User: How can a binder satisfy a site that mixes charged arginines, exposed strand backbone and greasy leucines? My target is a PAS domain-containing protein from Alphaproteobacteria, and my starting design is a 77-residue minibinder.

Target: MMNNTHDYLYHDLLKRSISAFHAVLKGSEPDVERCDAPMMDRYVIVLQGETMSLRGWVEGHPRLGTSLIQTSLLIHISKDRKWARTLSRWYRLGEPERLGTSQLSLGIDLPSFCVPIGLDGISIPLHLARRVMELQPTRLTGMAAERGFNDVSKTLSDIANRWPPQT

Starting binder: MTKYEKIARSVASDLYQELMLKYPDDDLINLEVKIINISGDEFEITFKFILANSGERKILRYSLKIKENGIDLKKLN

Predicted structure:
């Protein structure tokens, strides 16, 4: 039985991730040519601990216009790189940030948009991010099992057997 | 980087993970994290951002004091 605030938050995160995984697996992505999903351009994939997110410039925010956004947990980037799914929403993707040199692959010196000042996150290349994302349902299954969240652990295990998606 | 600065950055990373848990359906606009050494063993950690869903500006401040056998972390707001 869940007995503290941390357990509630983790359980909620895991349930939300299940919804996001299912949306990707059943092909619920918007038609990127005709949808309202926000467009993120000049994006980087940020790894902080075991958590990945996108950070990039998004135009057309209803209140804020063009803004530098750091997303919730990154769930999937399509094979054609036209869209991504986070816990919270779909993003259309423009171009990745052009890093210019290979030195930026693991230790980044991208000033204000790769890693917020004071954190030890890193920007990682897409091929590494894909390997991390491929293992994410399995890792989350383990985290759920360790905390006794048997209902979500079973569902995440089933998702892991079908992951990654074809798209 | 000093031993205490490394500990403060690790604490800030843990706090960021808590922030990700608190707003799982949202995105963080213009996220800035500052770690300020107040004294040799005392730090202030500040998260400043805008919640994308509501447009609400958030400033989260923490006081960190590093002791020989642990840390004392307090949320200031």
């Amino acid at each position: 039985m869940m007995n503290n605030t941390h357990d509630y938050l983790y359980h909620d995160l895991l349930k939300r991730s299940i919804s996001a995984f299912h949306a990707v697996l059943k092909g619920s992505e918007p038609d990127v040519e005709r949808c309202d999903a926000p467009m993120m351009d000049r994006y980087v994939i940020v790894l902080q601990g075991e958590t990945m997110s996108l950070r990039g410039w998004v135009e057309g925010h209803p209140r804020l216009g063009t803004s530098l956004i750091q997303t919730s947990l990154l769930i999937h980037i399509s094979k054609d790189r036209k869209w991504a799914r986070t816990l919270s929403r779909w993003y259309r993707l423009g171009e990745p940030e052009r890093l210019g040199t290979s030195q930026l692959s693991l230790g980044i010196d991208l000033p204000s948009f790769c890693v917020p000042i004071g954190l030890d996150g890193i920007s990682i290349p897409l091929h590494l991010a894909r390997r991390v994302m491929e293992l994410q349902p399995t890792r989350l299954t383990g985290m759920a099992a360790e905390r006794g969240f048997n209902d979500v652990s079973k569902t995440l295990s089933d998702i892991a057997n079908r992951w990654p998606p074809q798209t | 980087m000093t031993k205490y600065e490394k500990i403060a950055r690790s604490v800030a990373s843990d706090l960021y993970q808590e922030l990700m848990l608190k707003y799982p359906d949202d995105d963080l606009i213009n996220l800035e994290v500052k770690i300020i050494n107040i004294s040799g063993d005392e730090f202030e950690i500040t998260f400043k951002f805008i919640l994308a869903n509501s447009g609400e500006r958030k400033i989260l401040r923490y006081s960190l004091k590093i002791k020989e056998n642990g840390i004392d972390l307090k949320k200031l707001n």

Expert: It has to cover the nonpolar surface while offering partners to the polar groups it takes out of water. All structures and binding effects here are computed rather than measured. Each variant is built on the incumbent, the best design so far, and compared with it.

User: Binder R9, in the first helix, forms a salt bridge with target D120. In a binder loop, N30 pairs backbones with target L68, and L31 rests against target Q70 and P116. Suppose R9->D, N30->Q and L31->Q are introduced. What happens to binding?

Expert: It probably weakens greatly, and no reliable bound structure emerges. Aspartate may repel target D120, but the three changes cannot be judged separately.

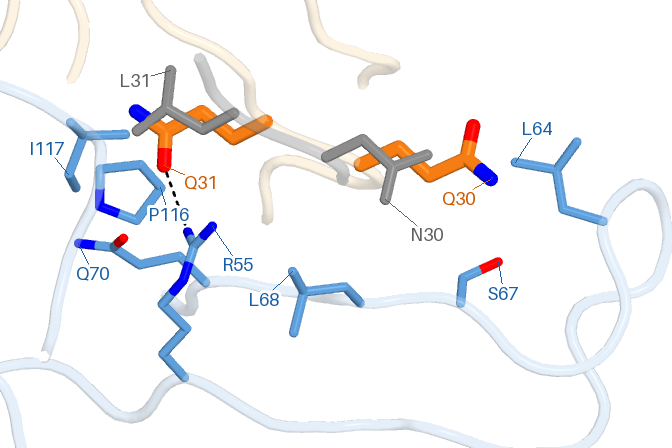
L31->Q and N30->Q near target L68, Q70 and P116, with old side chains gray, new ones orange and target residues blue. Each close-up shows one of several predicted models, with close polar atoms joined by dashes; the discussion ignores those that don't recur across predictions.

User: Binder loop residue L28 shares a backbone hydrogen bond with target Q70. Is L28->A tolerated without loss of affinity?

Expert: No, predicted affinity falls sharply, and the binder's placement becomes uncertain. Alanine has the same backbone groups, so that bond does not explain the loss. Leucine's bulk may hold the loop in shape.

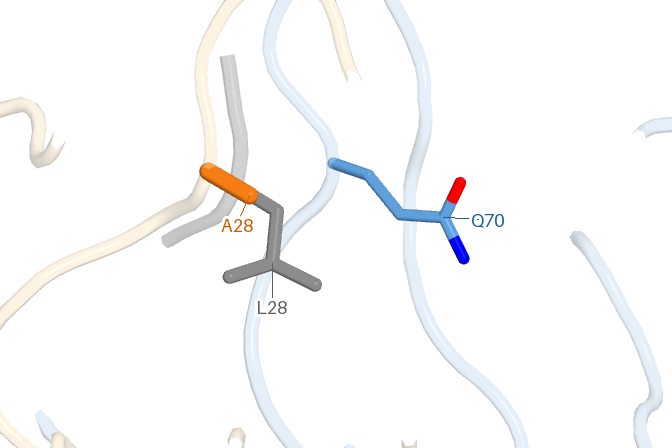
L28->A beside target Q70.

User: Binder A52, in another loop, has no consistent target contact. Would A52->S hurt the binder's grip?

Expert: No, it is predicted to improve it, and the change is kept. The S52 backbone hydrogen-bonds to target H61. Binder L21 replaces E18 against target H6, while binder D25 loses its packing with target R16 and binder N53 its bond to target R89. Serine may subtly reposition the loop.

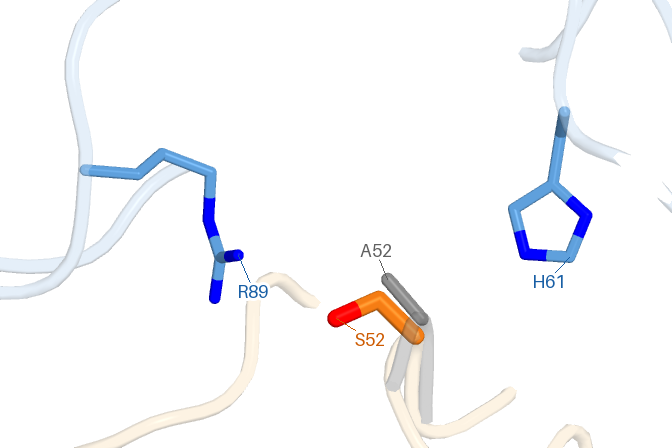
A52->S with target H61 and R89.

User: Binder L31 now only grazes target R55 and Q70. Does L31->M impair binding?

Expert: Yes, modelled binding is severely impaired, with no dependable complex. Such slight contacts do not account for that, though branched leucine might brace the loop better than flexible methionine.

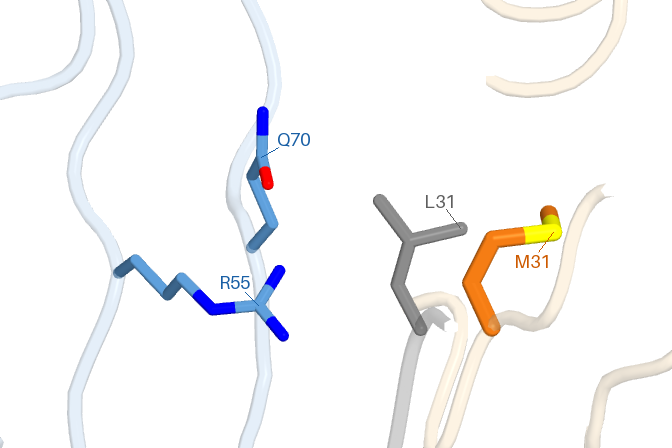
L31->M near target R55 and Q70.

User: Binder loop residue D27 forms a salt bridge with target R89, hydrogen-bonds to target Y91 and the S72 backbone, and touches target I69 and T71. Does the D27->E variant bind less or more avidly than the incumbent?

Expert: Far less avidly, by prediction, and it cannot be placed with confidence. The charge is unchanged, so the extra methylene probably fits poorly among these closely spaced partners.

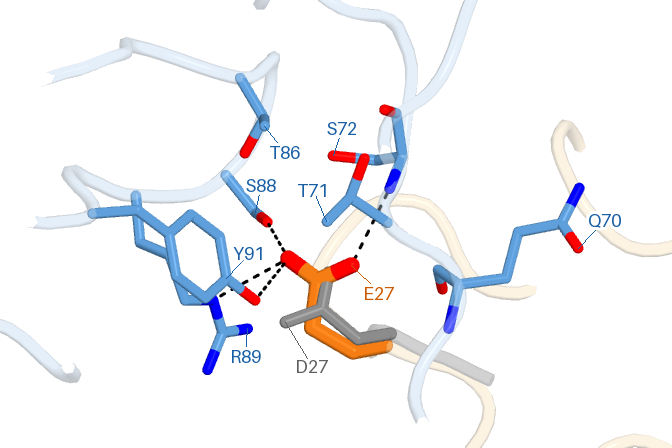
D27->E among target T71, S72, R89 and Y91.

User: Binder Y16, on the helix, lies against target Q48 and hydrogen-bonds to target Q70. Suppose Y16->N is introduced. What follows?

Expert: Binding is expected to weaken drastically, and no trustworthy arrangement appears. Asparagine is probably too small and polar to replace the ring's broad surface.

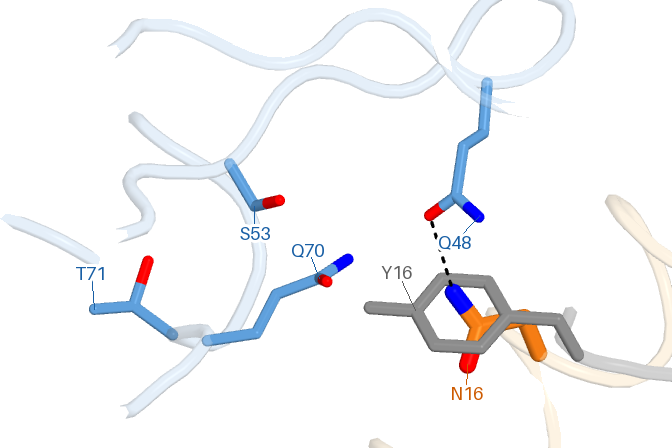
Y16->N with target Q48 and Q70.

User: Binder M20, also helical, touches target T51, S72 and L73. Is M20->R tolerated?

Expert: Yes, and predicted affinity even improves, so R20 joins S52 in the incumbent. Of those contacts, arginine keeps only target S72. The backbones of binder P24 and D25 gain hydrogen bonds to target S88, binder E18 replaces L21 against target H6, and binder D27 loses its bond to target S72. The benefit may come indirectly, through the neighboring loop.

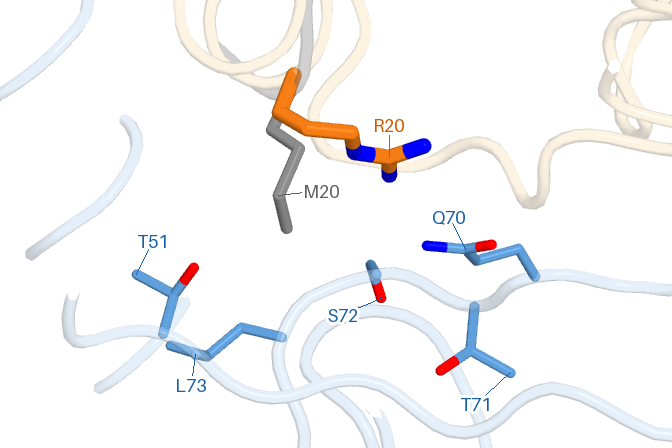
M20->R beside target T51, S72 and L73.

User: In that loop, binder P24 leans on target R16, besides its backbone bond to target S88. Would P24->Q hurt the grip?

Expert: No, computed binding holds steady, and the incumbent stays. Glutamine nestles against target D12, L13 and R16, hydrogen-bonding to R16 and the backbones of target L9 and L13. The cost of dehydrating an amide and losing proline's rigidity may cancel these gains.

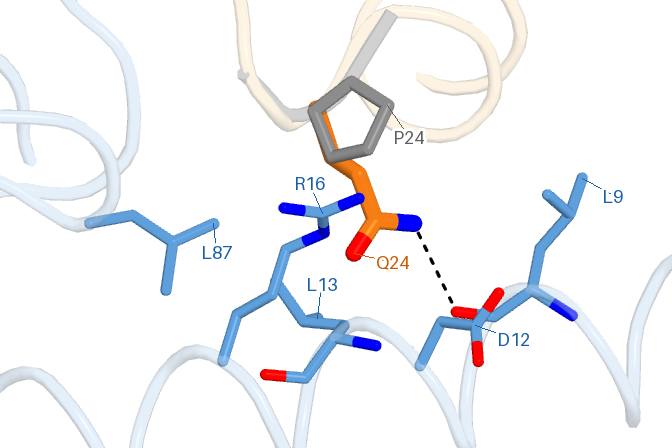
P24->Q with target L9, D12, L13 and R16.

User: Binder Y16 now contacts target Q48 and L119 and still bonds to target Q70. Does Y16->F impair binding?

Expert: No, predicted binding is left intact, though the change is not adopted. Phenylalanine retains only the contact with target L119. Given the asparagine result, the ring appears to matter more than the hydroxyl.

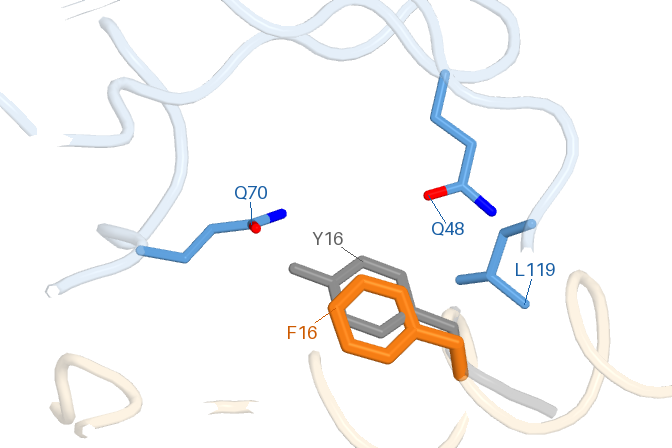
Y16->F near target Q48, Q70 and L119.

User: Binder D27 currently touches target I69, pairs with target R89 and bonds to target Y91. Does the D27->M variant bind less or more avidly?

Expert: Much less avidly in the prediction, which yields no credible complex. Methionine can supply neither the charge nor a comparable hydrogen bond, probably leaving those polar partners unsatisfied.

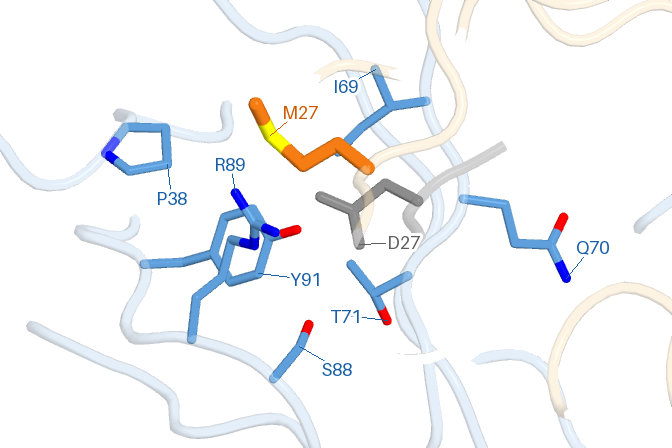
D27->M among target I69, R89 and Y91.

User: On the binder's helix, S13 touches target D120, and Y16 meets target Q48, Q70 and L119. Binder V33, on the first strand, also touches target L119. Suppose S13->T, Y16->F and V33->W come together. What happens?

Expert: Binding is predicted to change little, and none is carried forward. Binder T13 hydrogen-bonds to target D120, F16 only brushes target Q48 and Q70, and W33 lies against target Q48 and D120. Gains and losses may offset each other.

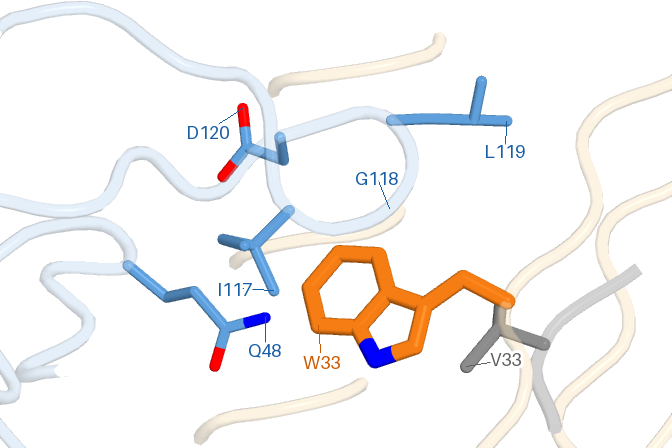
V33->W with target Q48, L119 and D120.

User: Binder D27 still engages target I69, R89 and Y91. Is D27->N tolerated without loss of affinity?

Expert: No, much of the predicted affinity is lost. Asparagine keeps the contact with target I69 and the bond to target Y91, but loses the salt bridge to target R89. Other contacts shift too, yet with the side chain's size almost unchanged, the missing charge is the likeliest cause.

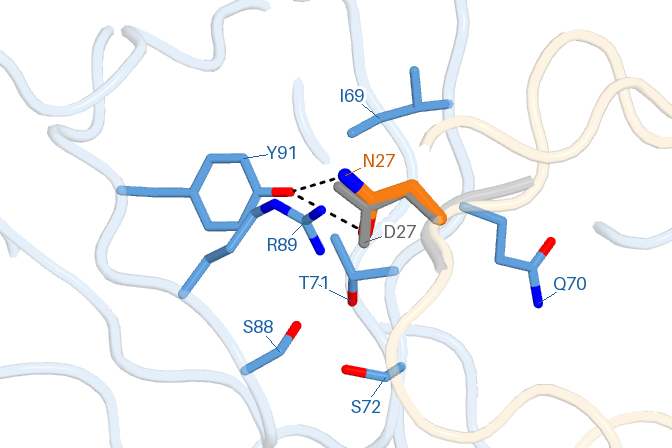
D27->N beside target I69, R89 and Y91.

User: Binder Y16 contacts target Q48, Q70 and L119, binder P24 meets target R16 and S88, and binder G55, on the third strand, scarcely reaches target R63. Would Y16->W, P24->Q and G55->Q together hurt the grip?

Expert: No, they improve the modelled grip, and all three enter the incumbent. Binder W16 lies against target Q48 and Q70 and hydrogen-bonds to Q48. Binder Q24 again bonds to target R16 and the L9 and L13 backbones, while Q55 bonds to target H61. Elsewhere, binder D27 regains its bond to target S72, which binder R20 no longer touches. Because P24->Q alone is neutral, the gain plausibly involves the other changes, but neither is tested alone.

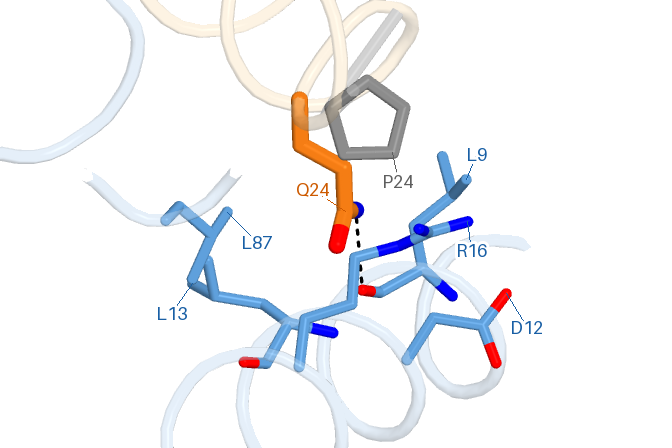
P24->Q near target L9, D12, L13 and R16.

User: Binder V33 still rests on target L119. Does V33->I impair binding?

Expert: No, computed binding is about the same, and valine stays. Isoleucine makes the same contact, although binder W16 loses its hydrogen bond to target Q48. The extra carbon seems to add little.

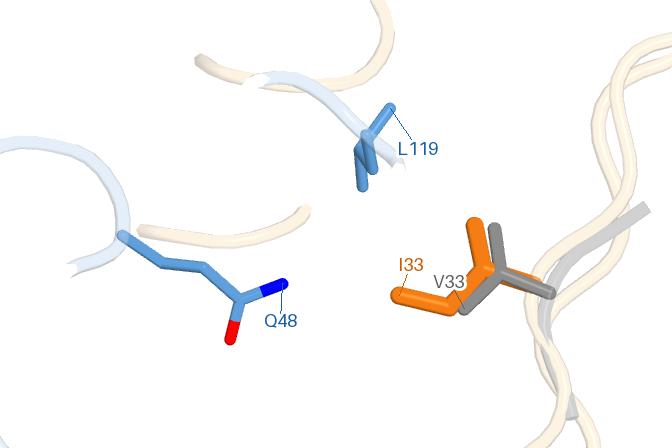
V33->I with target Q48 and L119.

User: Binder D27 now sits against target I69, T71 and Y91, bonding to target R89, Y91 and the S72 backbone. In this setting, does the D27->E variant bind less or more avidly?

Expert: Less avidly, the prediction says, though the drop is milder than before. Glutamate keeps the salt bridge to target R89 and the bond to target Y91 but misses the target S72 backbone, and binder W16 slips off target Q70. Length apparently matters as well as charge.

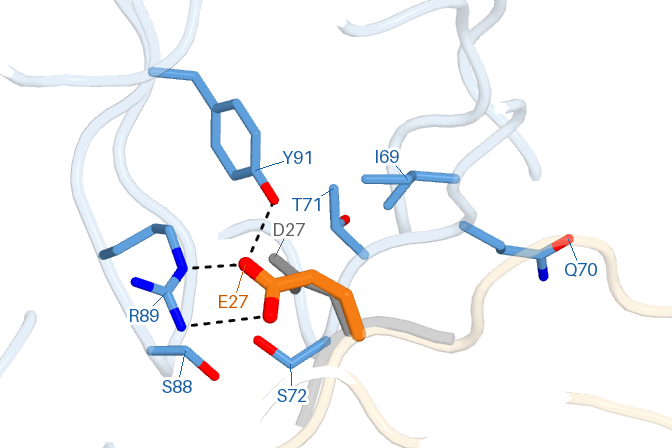
D27->E among target I69, S72, R89 and Y91.

User: Binder L21, on the helix, tucks against target L9 and Y10. Suppose L21->W is introduced. What happens to binding?

Expert: It is expected to weaken greatly. Tryptophan touches both and adds target L13, but binder Q24 loses its bond to the target L13 backbone and trades packing for a hydrogen bond at target D12. Binder W16 also leaves target Q70. The bulky ring may push its neighbors out of position.

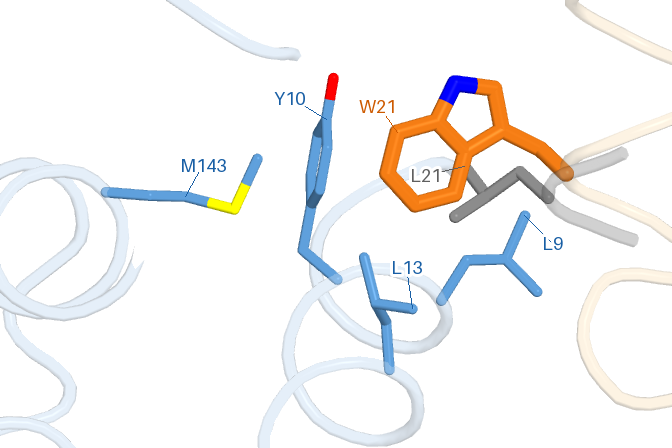
L21->W beside target L9, Y10 and L13.

User: Which design is best overall?

Expert: The one carrying Y16->W, M20->R, P24->Q, A52->S and G55->Q. It is predicted to bind far better than the start, with a confidently modelled interface.

Final binder: MTKYEKIARSVASDLWQELRLKYQDDDLINLEVKIINISGDEFEITFKFILSNSQERKILRYSLKIKENGIDLKKLN

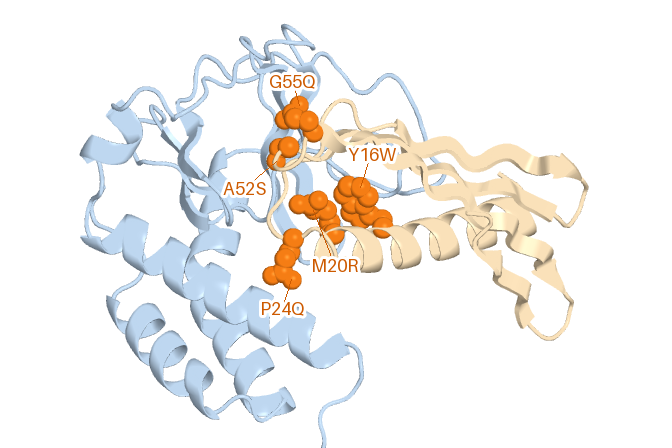
The final complex, with the target pale blue, the binder pale orange and side chains that differ from the start as orange spheres.

User: What does this target want from a binder?

Expert: The predictions favor a short, negatively charged side chain at binder position 27, facing target R89, Y91 and the S72 backbone. Nearby, binder D25 pairs with target R16, binder I29 covers target I69, and the backbones of binder L28 and N30 bond to the target strand at Q70 and L68.

On the binder's helix, they favor an aromatic ring at 16, near target Q48 and Q70, and a medium-sized nonpolar residue at 21, against target L9 and Y10. Serine at binder 52 and arginine at 20 each help when introduced, although R20 ends without a steady target contact. Glutamines at binder 24 and 55 are favored only as a set with W16, and position 33 accepts either valine or isoleucine against target L119.

In the binder, the predictions argue against lengthening or neutralizing D27, putting a small polar residue at 16, crowding 21 with tryptophan, or swapping L28 for alanine or L31 for methionine, even though those leucine side chains make little contact with the target.